Substitutions in a minibinder against Robertkochia dihydrofolate reductase

The target is dihydrofolate reductase from Robertkochia, the enzyme that reduces dihydrofolate to tetrahydrofolate, and the sequence used may be just one domain of it.

Target sequence: MKNVILYVASSLDGYVATPDHGVKWLETLENPDGTDYGYQDFIAGIDTIIMGRKSYEVVRNFDMAWPYADKQVYIVSRQHDLVIDTPNTQLLKGDLLEEIEKLKNVWGDKNIWLLGGGLTTRSLLEHQCIEELMLFTAPVLLGEGIPLFPASKMKIKLSLIDHKAYPSGMTFNHYRIIKE

Starting binder, 94 residues: MKFPEAAIYFKSKDEKVVEQLREDLKDIAEEFEKIGENYRVVAKSKEALENFLKSKNGLEKYKTKKGFSVIVIIGGKLKYAHSPNGSYERLPFI

Folding the sequences together gives this model.
Amino acid sequence: MKNVILYVASSLDGYVATPDHGVKWLETLENPDGTDYGYQDFIAGIDTIIMGRKSYEVVRNFDMAWPYADKQVYIVSRQHDLVIDTPNTQLLKGDLLEEIEKLKNVWGDKNIWLLGGGLTTRSLLEHQCIEELMLFTAPVLLGEGIPLFPASKMKIKLSLIDHKAYPSGMTFNHYRIIKE
Amino acid sequence: MKFPEAAIYFKSKDEKVVEQLREDLKDIAEEFEKIGENYRVVAKSKEALENFLKSKNGLEKYKTKKGFSVIVIIGGKLKYAHSPNGSYERLPFI
Repeated sequence: MKNVILYVASSLDGYVATPDHGVKWLETLENPDGTDYGYQDFIAGIDTIIMGRKSYEVVRNFDMAWPYADKQVYIVSRQHDLVIDTPNTQLLKGDLLEEIEKLKNVWGDKNIWLLGGGLTTRSLLEHQCIEELMLFTAPVLLGEGIPLFPASKMKIKLSLIDHKAYPSGMTFNHYRIIKE
Repeated sequence: MKFPEAAIYFKSKDEKVVEQLREDLKDIAEEFEKIGENYRVVAKSKEALENFLKSKNGLEKYKTKKGFSVIVIIGGKLKYAHSPNGSYERLPFI
């Protein structure tokens, strides 16, 4: 069974973006060692990507060739007239939970990257569809923004698998979600 | 569902760049398709694409073209990547 892994960065106070959906605070973070924060090792273990509509539009509009051409990409959206014009990309049709469970049961030893955004993440957390969190915390307080984990009544326990600190001031925590 | 064993994916708004690359790839390309603003070129074989990448003037002459970006996937692995301004470096944290 494949794991769904949330791999994401946030500010220290828990935002993935400023209120205008900007990430300049992350783009301008100095990287003294030129590290990719383990991204190449992570992405090598991924064969499937799930993202929400807004995340798709952001990546699609980058001035670069589609970076996930070797992955199967699924878009989660209630907007059925979404234009999908990137390689190997399709709308996730049907009931979200049923379709995620089908994806987790596809044969293979690679996993599913939940790229974002926040609404998709909350839906999957609320239905216990996520197995791991790979969280990068930037050394910045944004004060306000788009929350990584919107307020929820659910309390979710985590088990720490690994952690690292980087010269940039970024910290990394790898958690397993404890399912009750 | 099915991924080509050897493919180039590139983006360029300059039709001259697109046609020049089409000509450069004519002997190794099995398919050349536009998908939105991206182009997918399926190579006849892994060996054909590997030899093209190793050629003295493979994709290197395109690195100076404005707005040109490219990735090459062979056997499910990224073998070549180029973007102006390092745009691919932003991917880990989108």

The site centers on the target's loop from F62 to K71, flanked by T86, P87 and N88 and by a largely hydrophobic patch that includes A9, L26, Y37, Y39 and F136. The binder meets it with several strands, a late helix and both ends of its chain. All structures are models, and whether a change strengthens or weakens binding is a computed prediction that no experiment has checked. Each step is made from, and compared with, the best design so far, and substitutions always refer to the binder.

Step 1, L91Y, leaves the score about the same. In the binder's late helix, L91 rests against target Y39, M64 and P67, whereas the larger tyrosine lies on target F62. The new aromatic contact may offset those given up, and the starting design stays.

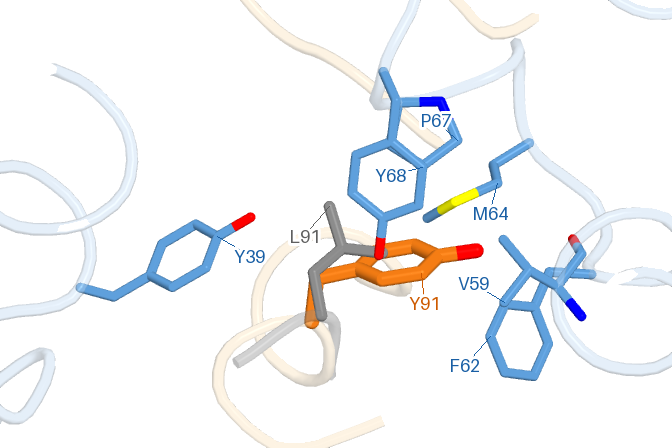
L91Y near target Y39, F62, M64 and P67, with the old side chain gray, the new one orange and the target's residues blue. These views use one predicted model apiece and draw its polar contacts as dashes; the text follows the consensus of the predictions, so the two can differ.

Step 2, L78I, also makes no real difference to predicted binding. Binder L78, on a strand, has no lasting contact with the target, and isoleucine only grazes target Q40. Elsewhere, binder P84 meets target D63, while binder Y9 leaves target P87 and binder Y88 leaves target P67. The substitution is not kept.

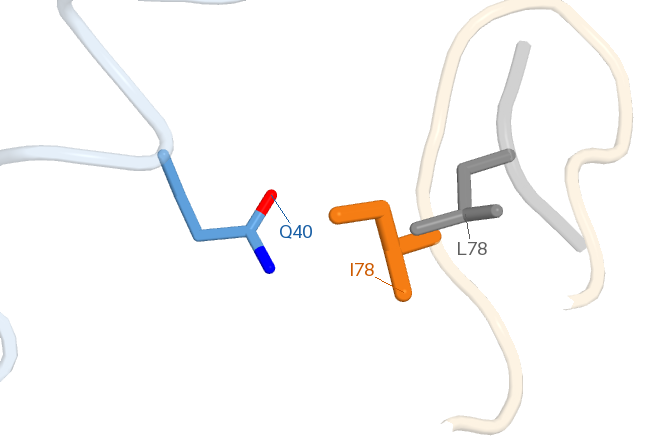
L78I with target Q40.

In step 3, I35A/I71V is far inferior by the score. Both isoleucines sit on binder strands, I35 against target T86 and P87, and I71 against target P67. Shortening them removes nonpolar surface, which may be why the variant cannot be placed reliably on the target. This step cannot separate their effects.

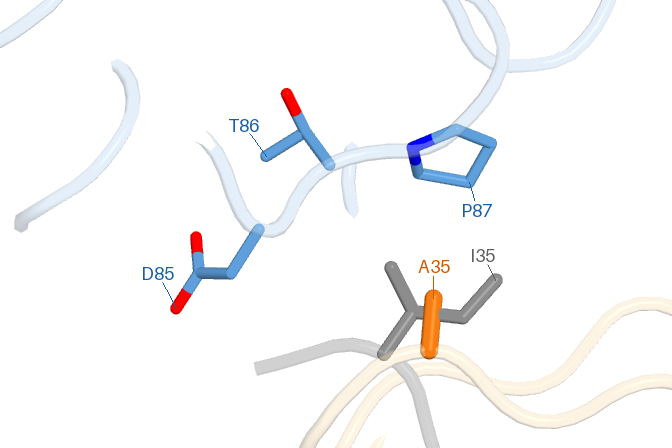
I35A beside target D85, T86 and P87.

With F3Y/K11L/L91F in step 4, the binder is predicted to bind much more weakly, and its position becomes uncertain. Binder F3 normally lies against target D70, K71, Q72 and N88, and binder K11 hydrogen bonds to the backbone of target F62. A leucine side chain cannot donate such a bond, but the enlarged residues at 3 and 91 could also be responsible.

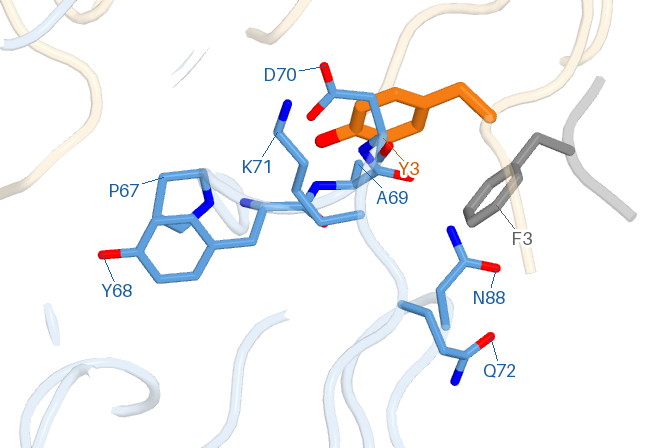
F3Y laid onto the earlier design's pose, near target D70, K71, Q72 and N88.

Step 5, F3I/L78I, is predicted to bind much more tightly and becomes the best design so far. In the binder's N-terminal loop, I3 touches only target D70, while I78 now lies against D70 and makes a backbone hydrogen bond to it. Binder I71 gains target A65 and binder I73 gains target A69, although binder L91 leaves target M64 and P67, and binder K77 comes near the like-charged target K110. Since L78I alone changed little, the gain seems to need F3I, perhaps because removing the ring lets the strands settle closer to the target loop.

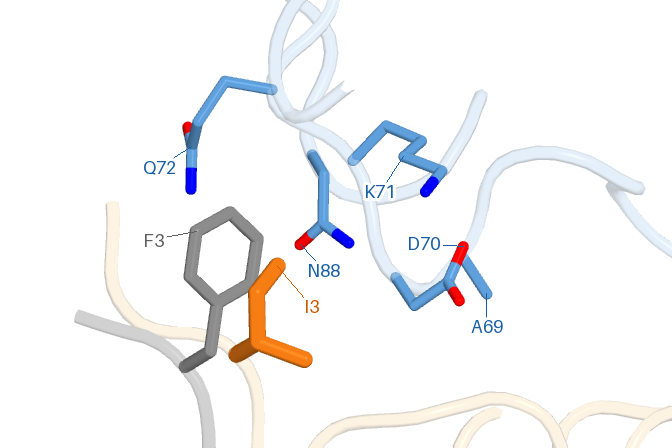
F3I with target A69, D70, K71, Q72 and N88.

Step 6, I3L, gives a design far inferior by the score. Leucine reaches target K71 and N88 as well as D70, yet binder I78 loses its backbone bond to D70 and binder I71 loses target A65. The two side chains are isomers, so shape is the likely cause: leucine branches farther from the backbone and, like phenylalanine, may hold the neighboring strands away.

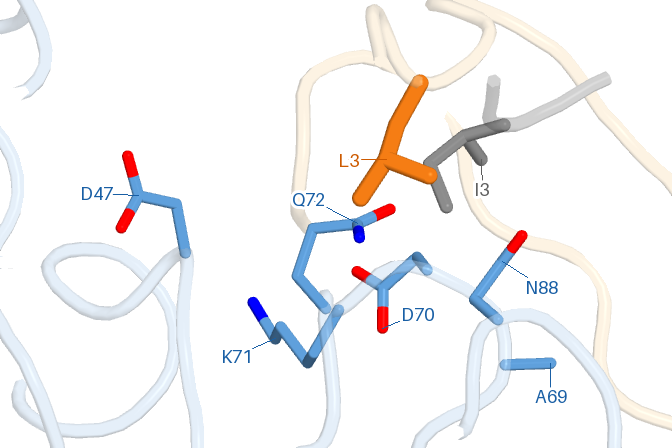
I3L among target A69, D70, K71, Q72 and N88.

Y88E, in step 7, sharply weakens predicted binding. From the binder's late helix, Y88 covers target M64 and P67 and hydrogen bonds to the backbone of target A65. Glutamate has no ring and would bring a charge to a nonpolar surface, which may explain why no dependable pose emerges.

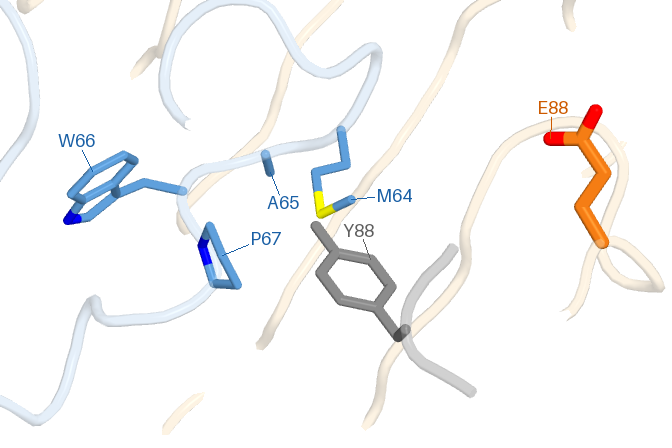
Y88E laid onto the earlier design's pose, beside target M64, A65, W66 and P67.

In step 8, R90Q/I94K is predicted to bind far more weakly, with no settled placement. Binder R90 only brushes target E27 at this stage, and the terminal I94 only brushes target Y39, Y68 and W113. Such light contacts do not explain a loss this large, though a lysine may be unwelcome among those aromatic residues.

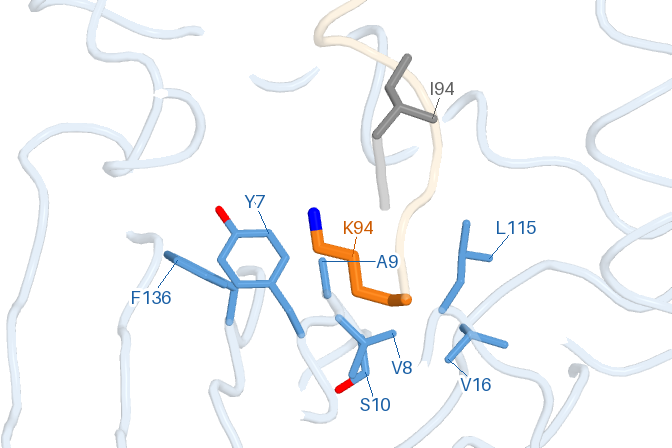
I94K laid onto the earlier design's pose, near target Y7, V8, A9, L115 and F136.

Step 9 combines I73F/Y88S/P92R and is much inferior by the score. Binder F73 keeps target D70 but loses A69, and binder S88 makes none of the tyrosine's contacts. Binder R92 reaches target D36 and Y39, where proline only skimmed Y7, but the backbone bond from binder I78 to target D70 disappears. The new contacts apparently cannot make up for a looser hold on the central loop.

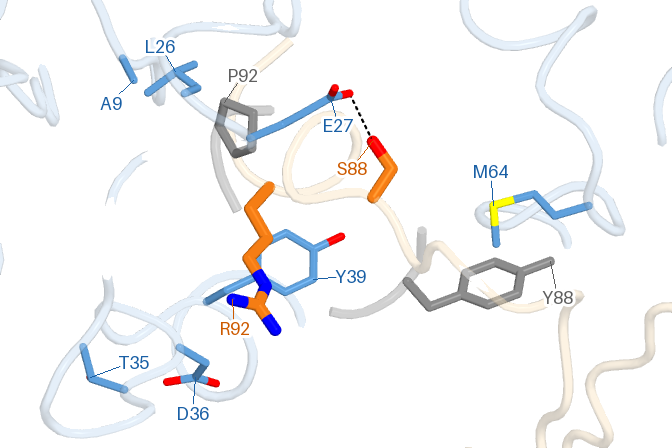
P92R and Y88S with target L26, E27, D36, Y39 and M64.

Step 10, I71V, is superior by the score and is carried forward. Valine stays on target A65 but gives up P67, while binder L91 regains target M64 and P67. Removing one methyl group may make room for the helix to close onto the loop. This also points to I35A as the likelier problem in step 3, though that step began from a different design.

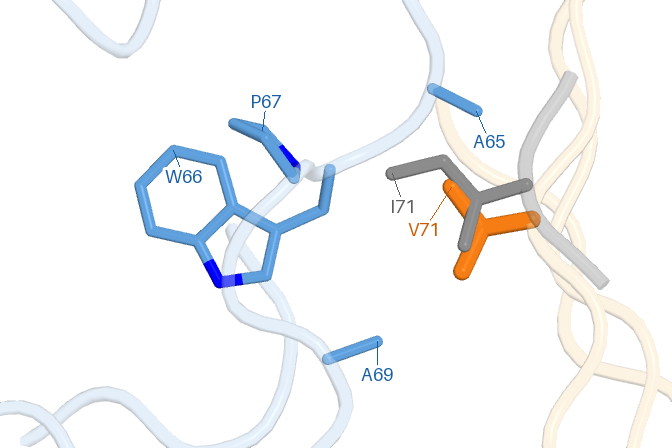
I71V beside target A65, W66, P67 and A69.

For E37V/K77P/Y88Q, in step 11, predicted binding is much weaker and the complex is poorly defined. Binder E37 has only a passing contact with target D85. Proline at 77 removes the charge near target K110 but could distort the binder's strand, and glutamine at 88 lacks the ring that covers target M64 and P67. The blame cannot be assigned to any one of them.

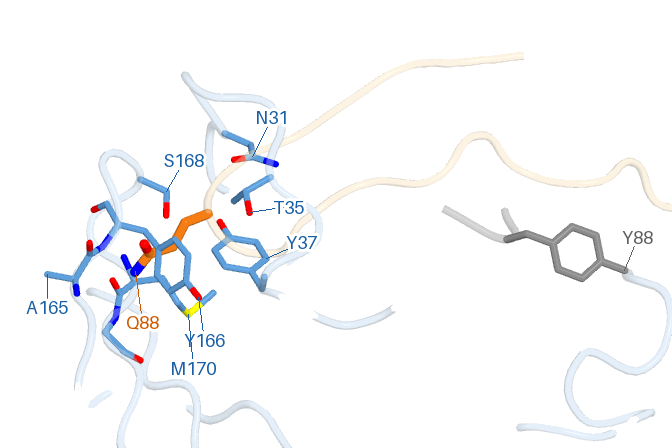
Y88Q laid onto the earlier design's pose, near target N31, T35, Y37, Y166 and M170.

Step 12, G67E/K77E/H82Y, is predicted to bind more tightly and takes over as the best design so far. Binder E77 forms a salt bridge with target K110, replacing a close approach of like charges. Binder positions 67, in a loop, and 82, on a strand, make no sustained target contact before or after. The charge reversal is the most plausible explanation, but it is not tested alone, and all three substitutions go forward.

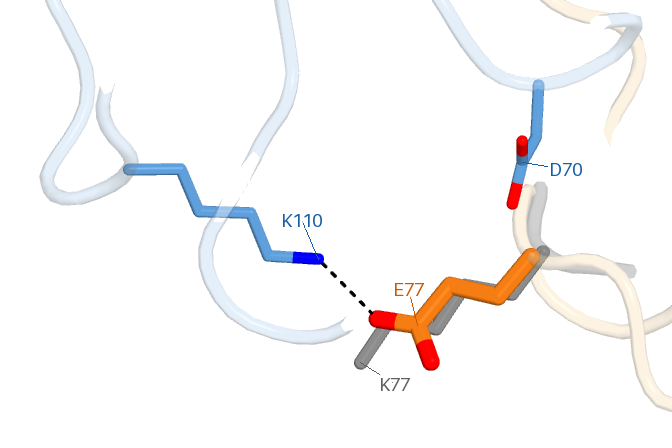
K77E with target D70 and K110.

In step 13, I35K/I73M/F93L proves far inferior by the score and yields no trustworthy pose. Binder F93, in the C-terminal loop, normally fits among target Y7, A9, L26, Y37 and F136, a space leucine would fill less fully. The variant also puts a charge where binder I35 meets target T86 and P87, and a more flexible side chain where binder I73 meets target A69 and D70. Any of these could contribute.

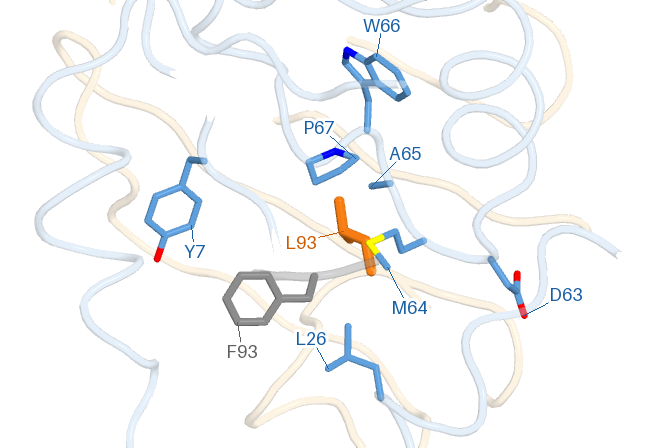
F93L laid onto the earlier design's pose, with target Y7, L26, M64, W66 and P67.

Y9A/F10Y, in step 14, is predicted to bind much more weakly, and its placement is again unclear. On the binder's first strand, Y9 lies against target A69 and P87, while F10 hardly reaches target A65. Losing the ring at 9 seems the likelier cause, although a new hydroxyl at 10 could disturb the binder's own fold.

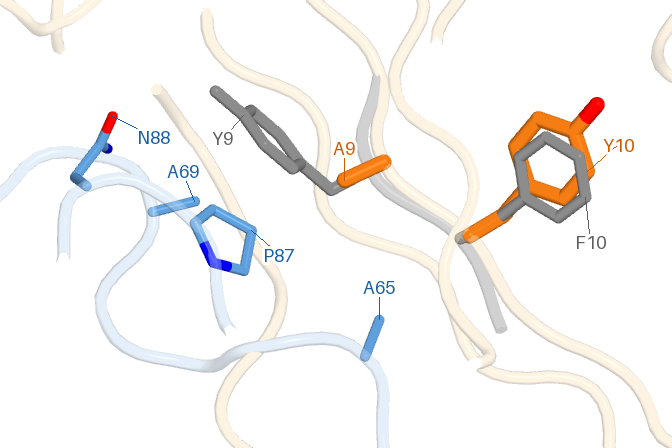
Y9A and F10Y laid onto the earlier design's pose, near target A65, A69, P87 and N88.

Step 15, N38I, is inferior by the score. Binder N38, on a strand, hydrogen bonds to the backbone of target W66 and touches target P87, whereas isoleucine only leans on W66. A new salt bridge from binder K11 to target D63 does not rescue the design, which suggests that the polar amide matters more here than added hydrophobic bulk.

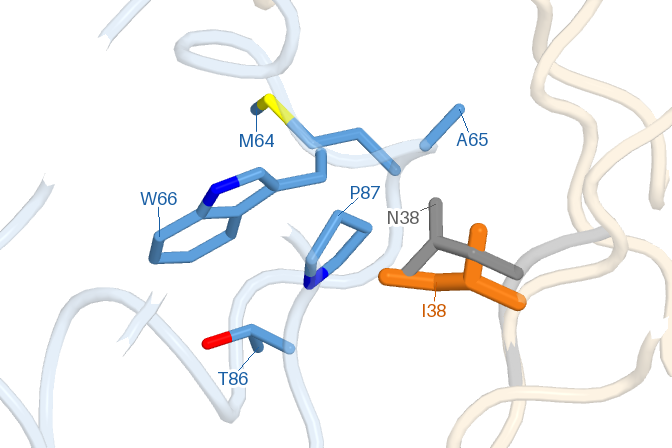
N38I with target M64, A65, W66, T86 and P87.

With Y88S alone in step 16, the binder is predicted to bind more weakly. Serine keeps a hydroxyl but appears too short to reach target M64, A65 or P67, and binder L91 also loses target Y39. Together with the glutamate result, this suggests that position 88 needs the tyrosine's reach and flat nonpolar face.

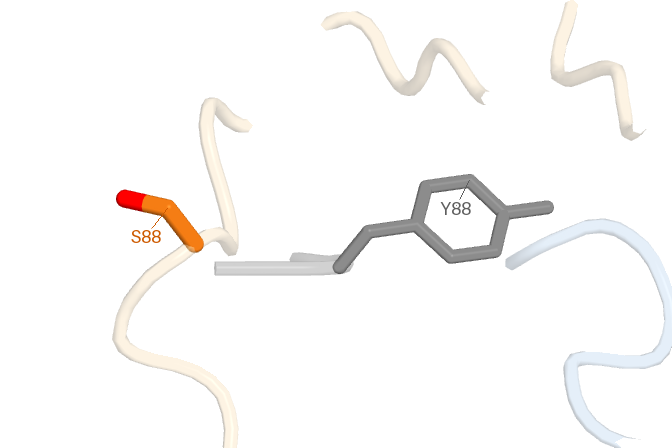
Y88S, with the old binder laid onto the new pose and no target residue close enough to be drawn.

Step 17, I3V/I35L/F93Y, is far inferior by the score, and the binder finds no reliable position. The changes shorten binder I3, now against target D70 and N88, move the branch of binder I35 beside target T86 and P87, and add a hydroxyl to binder F93 in its hydrophobic patch. Each is conservative, so at least one site, or the combination, seems to demand a close fit.

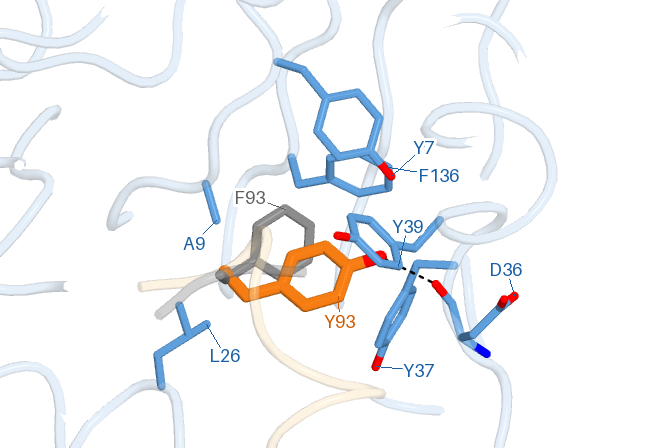
F93Y among target Y7, A9, L26, Y37 and F136.

In step 18, I78P greatly weakens predicted binding. Proline still touches target D70 but makes no backbone hydrogen bond to it, consistent with its lack of an amide hydrogen. Binder I73 loses target A69 and binder L91 loses target Y39. New contacts, including a backbone bond from binder I94 to target Y68, do not appear to compensate.

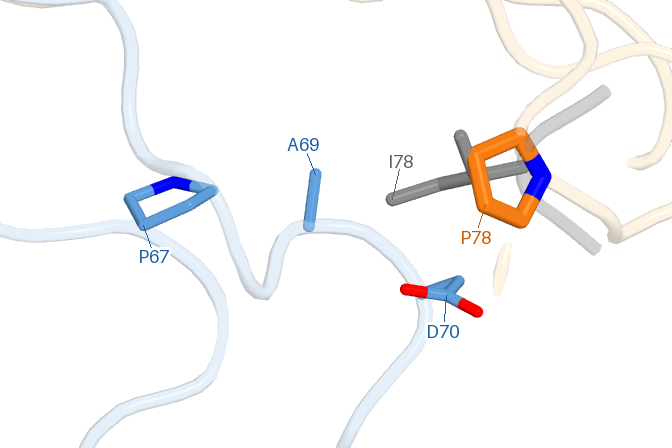
I78P beside target P67, A69 and D70.

The best design overall is the one from step 12, carrying F3I/G67E/I71V/K77E/L78I/H82Y. It is predicted to bind much more tightly than the start, and its interface is modelled with confidence.

Final binder: MKIPEAAIYFKSKDEKVVEQLREDLKDIAEEFEKIGENYRVVAKSKEALENFLKSKNGLEKYKTKKEFSVVVIIGGEIKYAYSPNGSYERLPFI

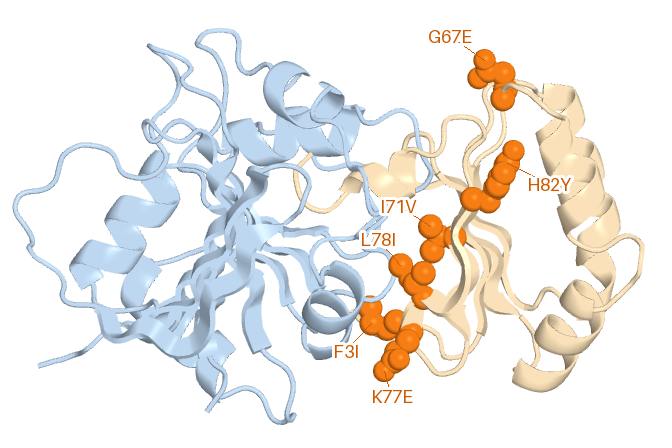
The whole final complex, with the target pale blue, the binder pale orange and the side chains that differ from the start as orange spheres.

The predictions favor a binder that fits closely along the target's central loop and hydrogen bonds to its backbone. Binder K11, N38, S69 and Y88 bond to target F62, W66 and A65, while the backbone of binder I78 bonds to target D70. Single substitutions support a tyrosine at binder position 88, a polar amide at 38 and a residue able to keep the backbone bond at 78. Compact beta-branched side chains are preferred nearby, with isoleucine at 3 and valine at 71. An acidic residue at 77, facing target K110, also looks favorable, though it arrived with other changes.

Binder Y9 and I35 on target P87, binder I73 on target A69, and binder F93 in the hydrophobic patch complete the main interface. They are worth keeping, with the caution that each was changed only in combination. Position 91 tolerates tyrosine as well as leucine, at least in the starting design. The predictions argue against leucine or an aromatic ring at 3, isoleucine at 38, proline at 78 and a small or acidic residue at 88, and against trading the hydrogen bonds to the target loop for extra side-chain contact.